The target was a cytoplasmic protein from Empedobacter.

Target sequence: MKYTIDFLKQAHRESIFNKSKILNTNGCACFCCEEIFSTAEIKEYFEEIEGKDETAVCPKCGIDSIIDDSFPINDPIFLTEMSKYWFE

Starting minibinder sequence: NIKKEYKARMRIILRQMRSKKIKKLFRKLLQAYNENDEEFKEAYEELLESDDVKKYLDEDDYEEYKDASNESPENMMEAAIELLELLIKKIQ

Predicted structure:
């Protein structure tokens, strides 16, 4: 593995309560469908906890697995390792 | 609002699902819940009849969830949440 498990866990934590961060960044990726796209393509956020920031929904596959471009989303190994660690 | 609460519950629980195929089935169900009751019933039946789901159900569980498809959208959603929790336990 190129990335540590701690780093993959850090990235995963940033996939929730992320609306404010997404609105202030230009690029993102979904680690479920492994697609990379502009944050402008995100059309749905949902509220998990009243008064907390909302969580972005992938416009391609509908899963709440969006990570912004402060992570190495353009490295295909990163998205592959995220997908393999968090999914079967 | 009841619908909002059900949707939030399912999304939080669905985060624990490790199967991409099953996640997509439940996401489709969740999307149909926003649209109308007919689409929701169709998505529920599609989910239940999927081999990816049925392989984890014994005959009694399958019949119980199948019977729920004839109930109110709220009862179907409750059944769907219970089914998701069962699948998470079996896949973990």

All structures, gains, losses and neutral effects described here were computed rather than measured.

## Design 1: R11G, R18P, K23N and R27L

Four basic binder residues were replaced. Arg11 and Arg27 had formed salt bridges with target Glu44, Arg18 had hydrogen-bonded to the backbone of the target's C-terminal end, and Lys23 had rested against target Ile63 and Phe87.

In the prediction, these changes appeared to impair binding severely. The variant could not be placed reliably on the target. Losing so much positive charge opposite an acidic surface was a plausible cause, though no single change could be blamed. The starting sequence remained the baseline, the design on which further changes were made.

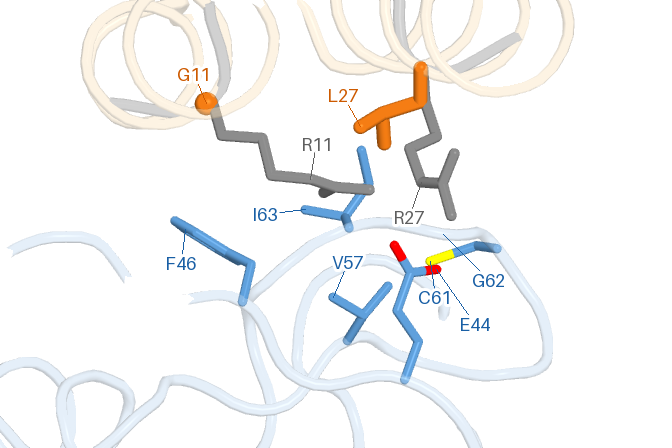
R27L and R11G, overlaid on the earlier pose near target Glu44, Phe46 and Ile63, with old side chains in gray, new ones in orange and target residues in blue. In every panel, a dashed line is a polar contact in that particular model; the text goes by what most predictions agree on, which may be fewer bonds.

## Design 2: K20S and R27K

Binder Lys20 had paired with target Glu34, hydrogen-bonded to Ser83 and the Cys32 backbone, and touched Phe87. Binder Arg27, besides its salt bridge, had hydrogen-bonded to the backbone of target Gly62.

Following K20S and R27K, the binder was predicted to bind far less tightly. No dependable complex emerged, and both changes were dropped. Serine is uncharged and probably too short to reach lysine's partners, although its effect was not separated from that of R27K.

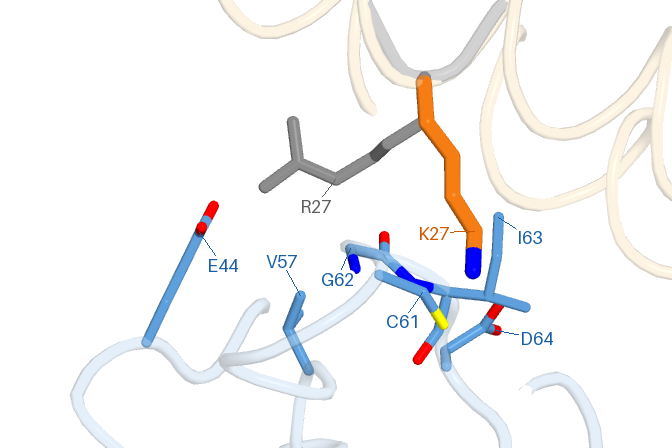
R27K, overlaid on the earlier pose beside target Glu44, Gly62 and Ile63.

## Design 3: R15E and R27M

Binder Arg15 had lain against target Ile16 and formed salt bridges with Glu48 and Asp64. It was changed together with Arg27, the partner of target Glu44, Gly62 and Ile63.

Judged against the baseline, the pair conferred greatly diminished predicted binding and was discarded. The binder's position was uncertain, but a glutamate facing two target carboxylates would probably have turned attraction into repulsion.

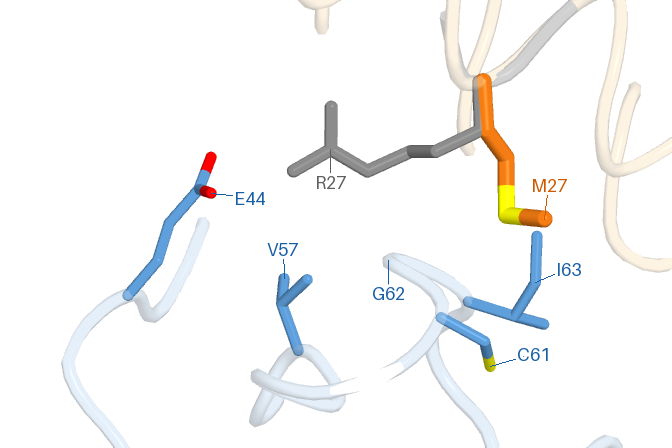
R27M, superimposed on the earlier pose near target Glu44, Val57 and Gly62.

## Design 4: F26Y and R27W

Here two changes in the binder's second helix were examined. Phe26 had made no consistent target contact, while Arg27 had engaged target Glu44, Gly62 and Ile63.

Predicted binding was enhanced, and this design became the baseline. Tyr26 also lacked a consistent contact. Trp27 gave up arginine's salt bridge and hydrogen bond and lay against target Lys60, Cys61 and Gly62. Its broad ring may have suited this loop, where glycine leaves the backbone accessible, though a contribution from F26Y could not be excluded. Position 27 evidently did not require a charge.

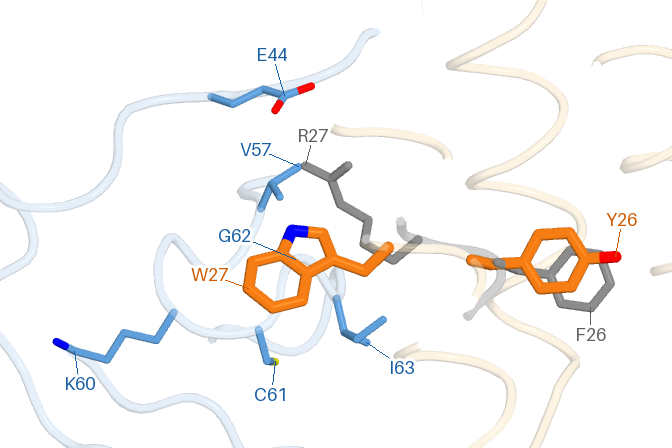
R27W and F26Y, with target Lys60, Cys61, Gly62 and Ile63.

## Design 5: K4I and Q31L

Two polar binder residues became hydrophobic. Neither Lys4 nor Gln31 had touched the target consistently in the baseline, although Lys4 had paired with target Glu47 in the starting design.

Incorporating K4I and Q31L was predicted to boost affinity greatly, and both were carried forward. Ile4 found no regular partner, whereas Leu31 settled against target Glu44 and Val57. The binder also shifted: its Lys7 reached target Phe46, and its Arg11 left target Glu44, Val57 and Gly62 for Glu48 and Asp64. Added nonpolar contact through Leu31 was a likely contributor, but the gain belonged to both changes and the accompanying rearrangement.

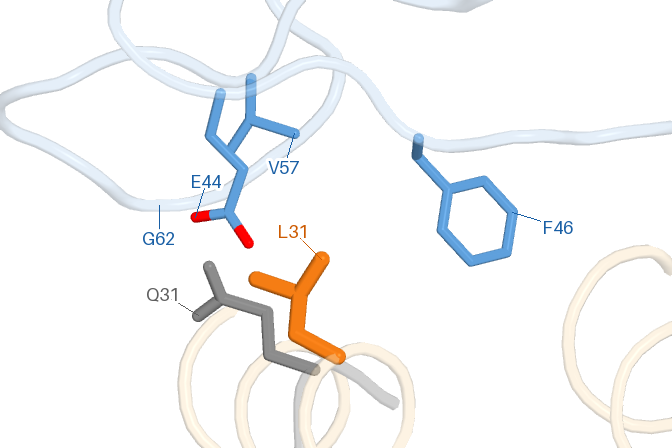
Q31L near target Glu44, Phe46 and Val57, with the old binder overlaid on the new pose.

## Design 6: R15G and L31Q

In the new baseline, binder Arg15 had hydrogen-bonded to target His12 and Ser15, touched Ile16 and paired with Asp64. L31Q restored glutamine where leucine had met target Glu44 and Val57.

The changes appeared to weaken modelled binding sharply and were not kept. No trustworthy pose was found. Glycine has no side chain to replace arginine's contacts and tends to destabilize helices, and losing Leu31 may have added to the cost.

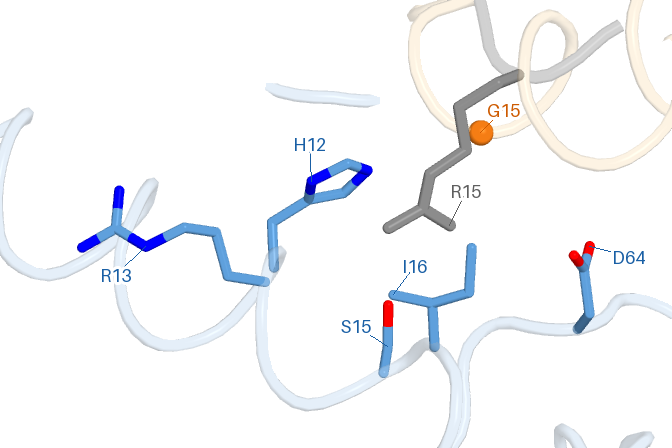
R15G, with target His12, Ser15, Ile16 and Asp64.

## Design 7: R18K and K20R

Both changes preserved charge. Binder Arg18 had hydrogen-bonded to the target backbone from Tyr85 to Glu88, and binder Lys20 had contacted target Cys32, Ser83 and Phe87.

After this exchange, the binder was expected to hold the target much more weakly, so the baseline stood. Its placement was unresolved. Lysine cannot donate hydrogen bonds over as wide a span as arginine, which may have mattered at position 18 in this particular pose, but neither change was tested alone.

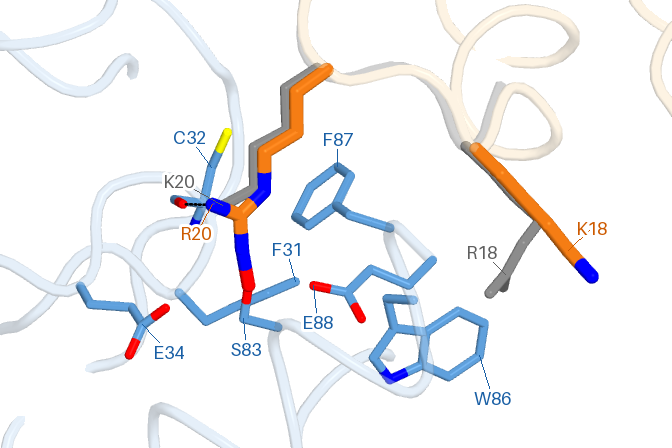
K20R and R18K, with target Cys32, Glu34, Trp86, Phe87 and Glu88.

## Design 8: E45A and I91Q

Glu45 sat in the binder's third helix and Ile91 in its sixth. Neither had maintained contact with the target.

Relative to the baseline, the changes conferred much poorer predicted binding, gave no reliable complex and were dropped. Interface contacts did not explain this; an effect on the binder's own fold was one possibility.

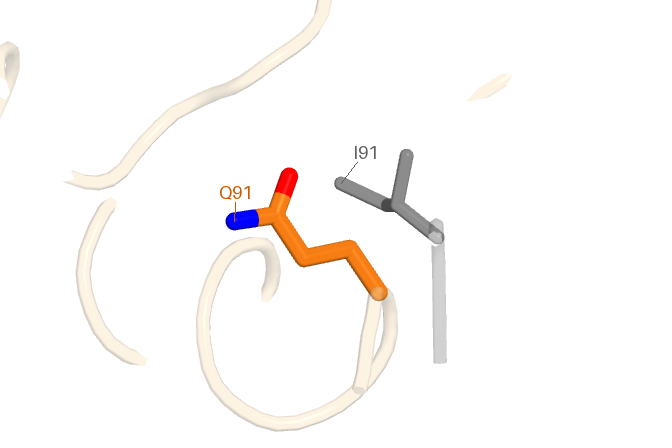
I91Q, with no target residue near enough to be drawn.

## Design 9: R11K and R15Q

Here two arginines of the binder's first helix were examined. Arg11 had leaned on target Phe46 and paired with Glu48 and Asp64. Arg15 had shared Asp64 and reached target His12, Ser15 and Ile16.

Computed binding was greatly diminished, leaving the baseline in place and the new contacts unknown. Lysine keeps the charge and glutamine can hydrogen-bond, but neither has arginine's flat guanidinium group, which probably suited these carboxylates.

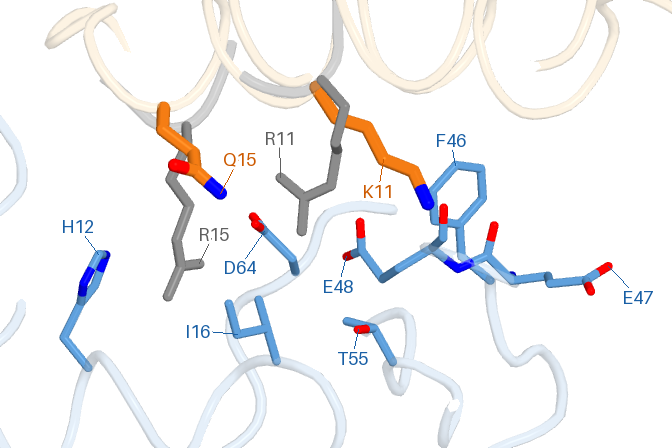
R15Q and R11K, overlaid on the earlier pose near target His12, Phe46, Glu48 and Asp64.

## Design 10: K20R and N34D

Binder Lys20 had touched target Cys32, Ser83 and Phe87, while Asn34, in a binder loop, had no lasting target contact.

Incorporating K20R and N34D was predicted to reduce affinity substantially, and neither was retained. With no settled pose, the cause stayed unclear. Arginine might have fitted poorly in this baseline's orientation, or the added negative charge might have been unfavorable near an acidic target.

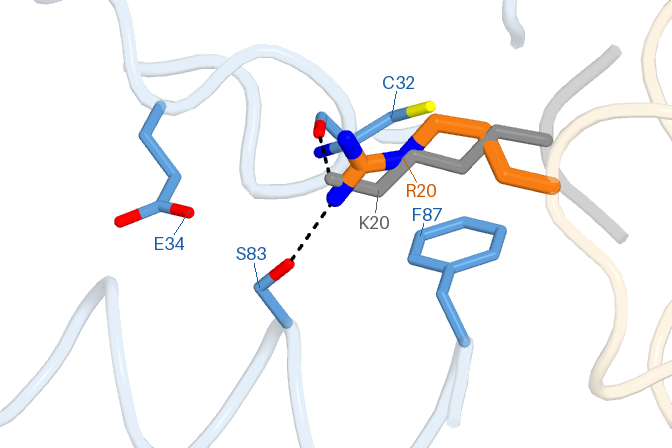
K20R, with target Cys32, Glu34, Ser83 and Phe87.

## Design 11: R15Y and L30K

Binder Arg15 had linked target Asp64 with the region around His12, and binder Leu30 had rested on target Phe46.

The pair appeared to impair predicted binding heavily and was set aside. The complex could not be modelled with confidence. Tyrosine offers bulk but no salt bridge, and lysine placed a charge at a nonpolar contact, so either could have contributed.

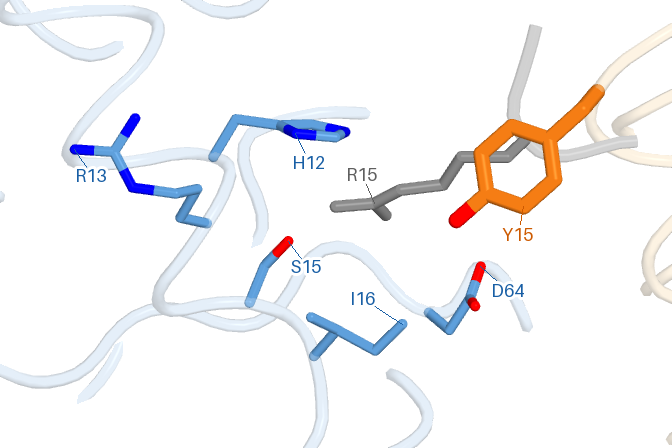
R15Y, with target His12, Ser15, Ile16 and Asp64.

## Design 12: R11I and L31A

Binder Arg11 had engaged target Phe46, Glu48 and Asp64, while binder Leu31 had covered target Glu44 and Val57.

Following R11I and L31A, the binder was predicted to attach far less tightly, and the baseline was kept. No clear binding arrangement remained. Isoleucine could not have preserved the salt bridges, and alanine probably lacked the reach of leucine.

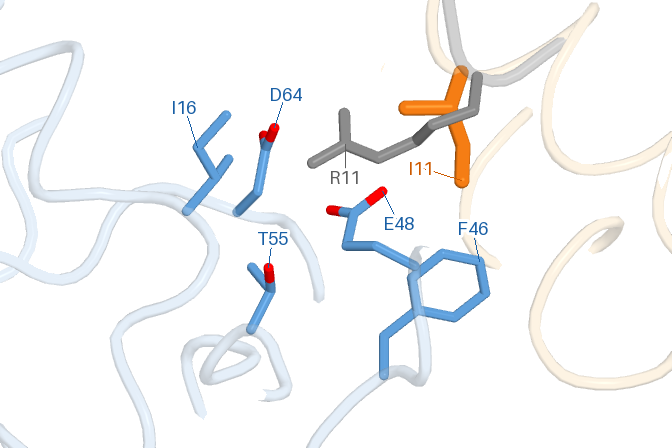
R11I, superimposed on the earlier pose near target Phe46, Glu48 and Asp64.

## Design 13: R15T and L30E

These changes again replaced binder Arg15, the partner of target His12, Ser15, Ile16 and Asp64, and binder Leu30, the neighbor of target Phe46.

Compared with the baseline, they conferred far weaker computed binding and were discarded. The pose was uncertain. Threonine was probably too short to stand in for arginine, and both changes made the binder more negative opposite an acidic surface.

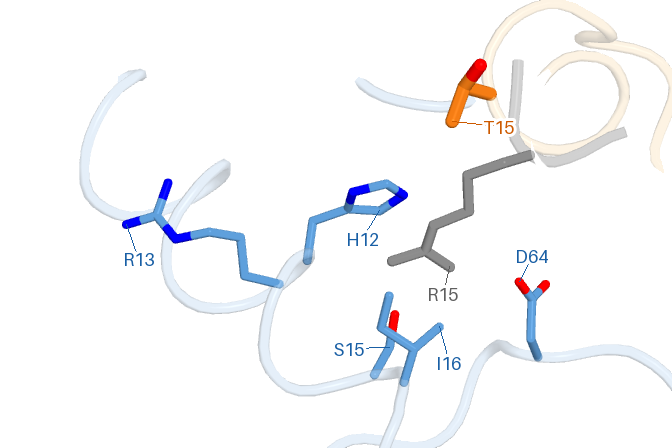
R15T, overlaid on the earlier pose near target His12, Ile16 and Asp64.

## Design 14: A8R, K20R, K24L and W27G

Here four binder changes were examined. Ala8 had made no regular contact, Lys20 had met target Cys32, Ser83 and Phe87, and Lys24 had touched target Cys61 and Ile63. In this baseline, Trp27 had lain across target Phe46, Gly62, Ile63 and Asp64.

Predicted binding was enhanced, and all four changes entered the baseline. Arg8 hydrogen-bonded to the backbone of target Glu47 and Glu48. Arg20 kept target Cys32 and Phe87, lost Ser83 and gained a backbone-to-backbone hydrogen bond with Glu88. Leu24 nestled against target Cys32 and Cys61, while Gly27 only grazed the Cys61 to Ile63 loop. The binder shifted, bringing its Lys7 and Arg11 into salt bridges with target Glu44; Arg11 regained target Val57 and gave up its Glu48 salt bridge and its packing against Asp64.

The new backbone bonds and leucine's fit against two cysteines may have outweighed the lost tryptophan, whose removal might also have allowed the shift. K20R had appeared in two much poorer designs, so its effect probably depended on its neighbors, or those losses came from the accompanying changes.

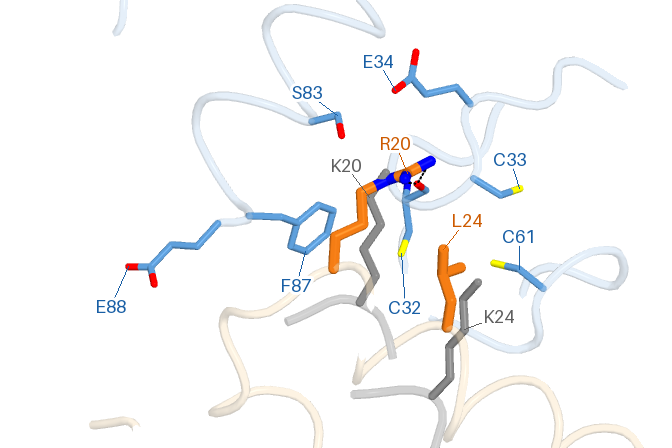
K20R and K24L, with target Cys32, Cys61, Phe87 and Glu88.

## Design 15: R18K and Y56R

Binder Arg18 had now been contacting only target Glu88, through packing, a salt bridge and a hydrogen bond between backbones. Tyr56, in the binder's fourth helix, had no persistent target contact.

Incorporating R18K and Y56R was predicted to leave affinity about the same, so the baseline stood. Lys18 lost the salt bridge but kept the packing and backbone bond, and Arg56 found no steady partner. A backbone bond does not require arginine, which may explain why lysine was tolerated in this pose.

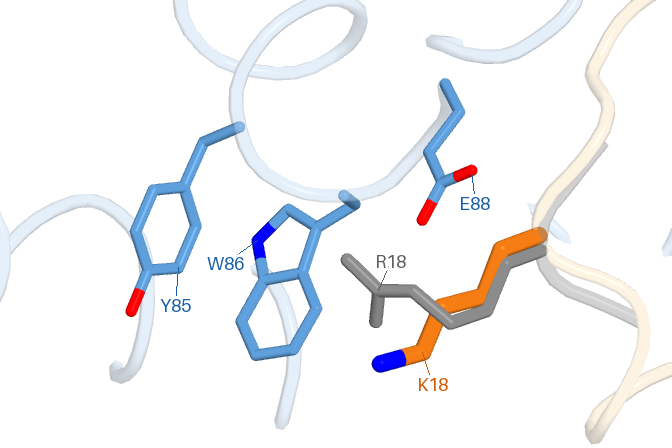
R18K, with target Tyr85, Trp86 and Glu88.

## Design 16: I4K and R18K

I4K restored the original lysine at a binder position that had no consistent target contact, and R18K again replaced the partner of target Glu88.

The changes appeared to have essentially no effect on predicted binding and were not adopted. Lys4 made no lasting contact, and Lys18 kept only the backbone bond to Glu88. This suggested that Ile4 mattered little here and, indirectly, that Q31L had been the more useful change in design 5.

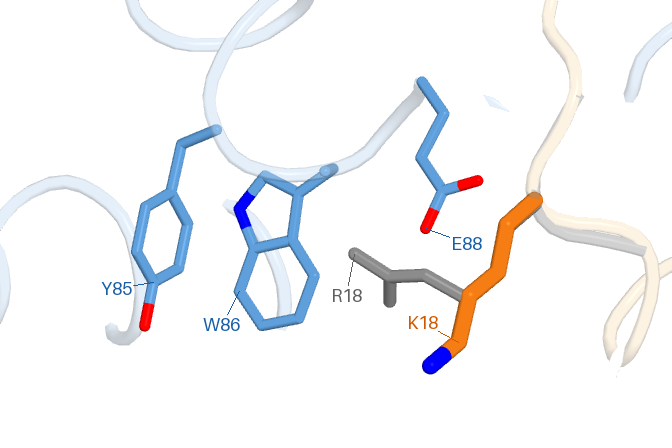
R18K beside target Tyr85, Trp86 and Glu88.

## What the predictions favored

Design 14 was the best overall, with a confidently modelled interface and far better predicted binding than the start. It carried K4I, A8R, K20R, K24L, F26Y, R27G (by way of tryptophan) and Q31L.

Final sequence: NIKIEYKRRMRIILRQMRSRKIKLLYGKLLLAYNENDEEFKEAYEELLESDDVKKYLDEDDYEEYKDASNESPENMMEAAIELLELLIKKIQ

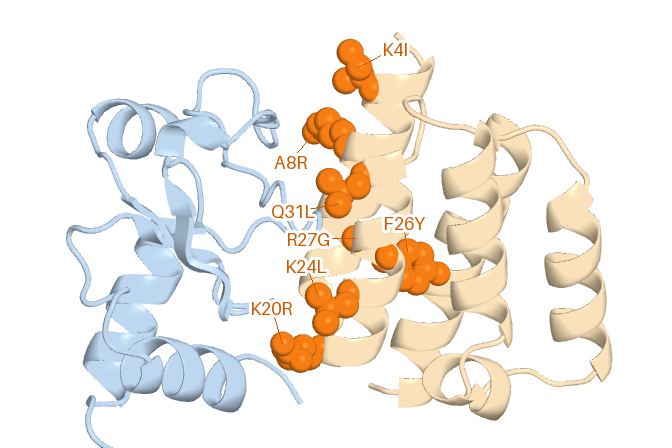
The final complex, with the target in pale blue, the binder in pale orange and side chains that differ from the start as orange spheres.

The predictions favored long, basic side chains along the binder's first helix. Lys7 and Arg11 paired with target Glu44, Arg15 paired with target Glu48 and Asp64, and Arg8 bonded to the nearby target backbone. Arg11 also lay on target Phe46 and Val57, and Ile12 on target Glu48.

On the binder's second helix, they favored close packing: Arg20 against target Cys32 and Phe87, Lys23 against target Ile63 and Phe87, and leucines at 24 and 31 over the target patch of Cys32, Cys61 and Gly62. Binder position 27 accepted tryptophan or glycine in different settings, and position 18 accepted arginine or lysine in the final pose, where its backbone held target Glu88.

The predictions argued against replacing binder Arg11 or Arg15, putting a charge at Leu30, making Leu31 smaller or polar, shortening position 20 to serine, or adding acidic residues near this acidic surface. Because every change was made alongside others, each of these cautions was an inference from combinations.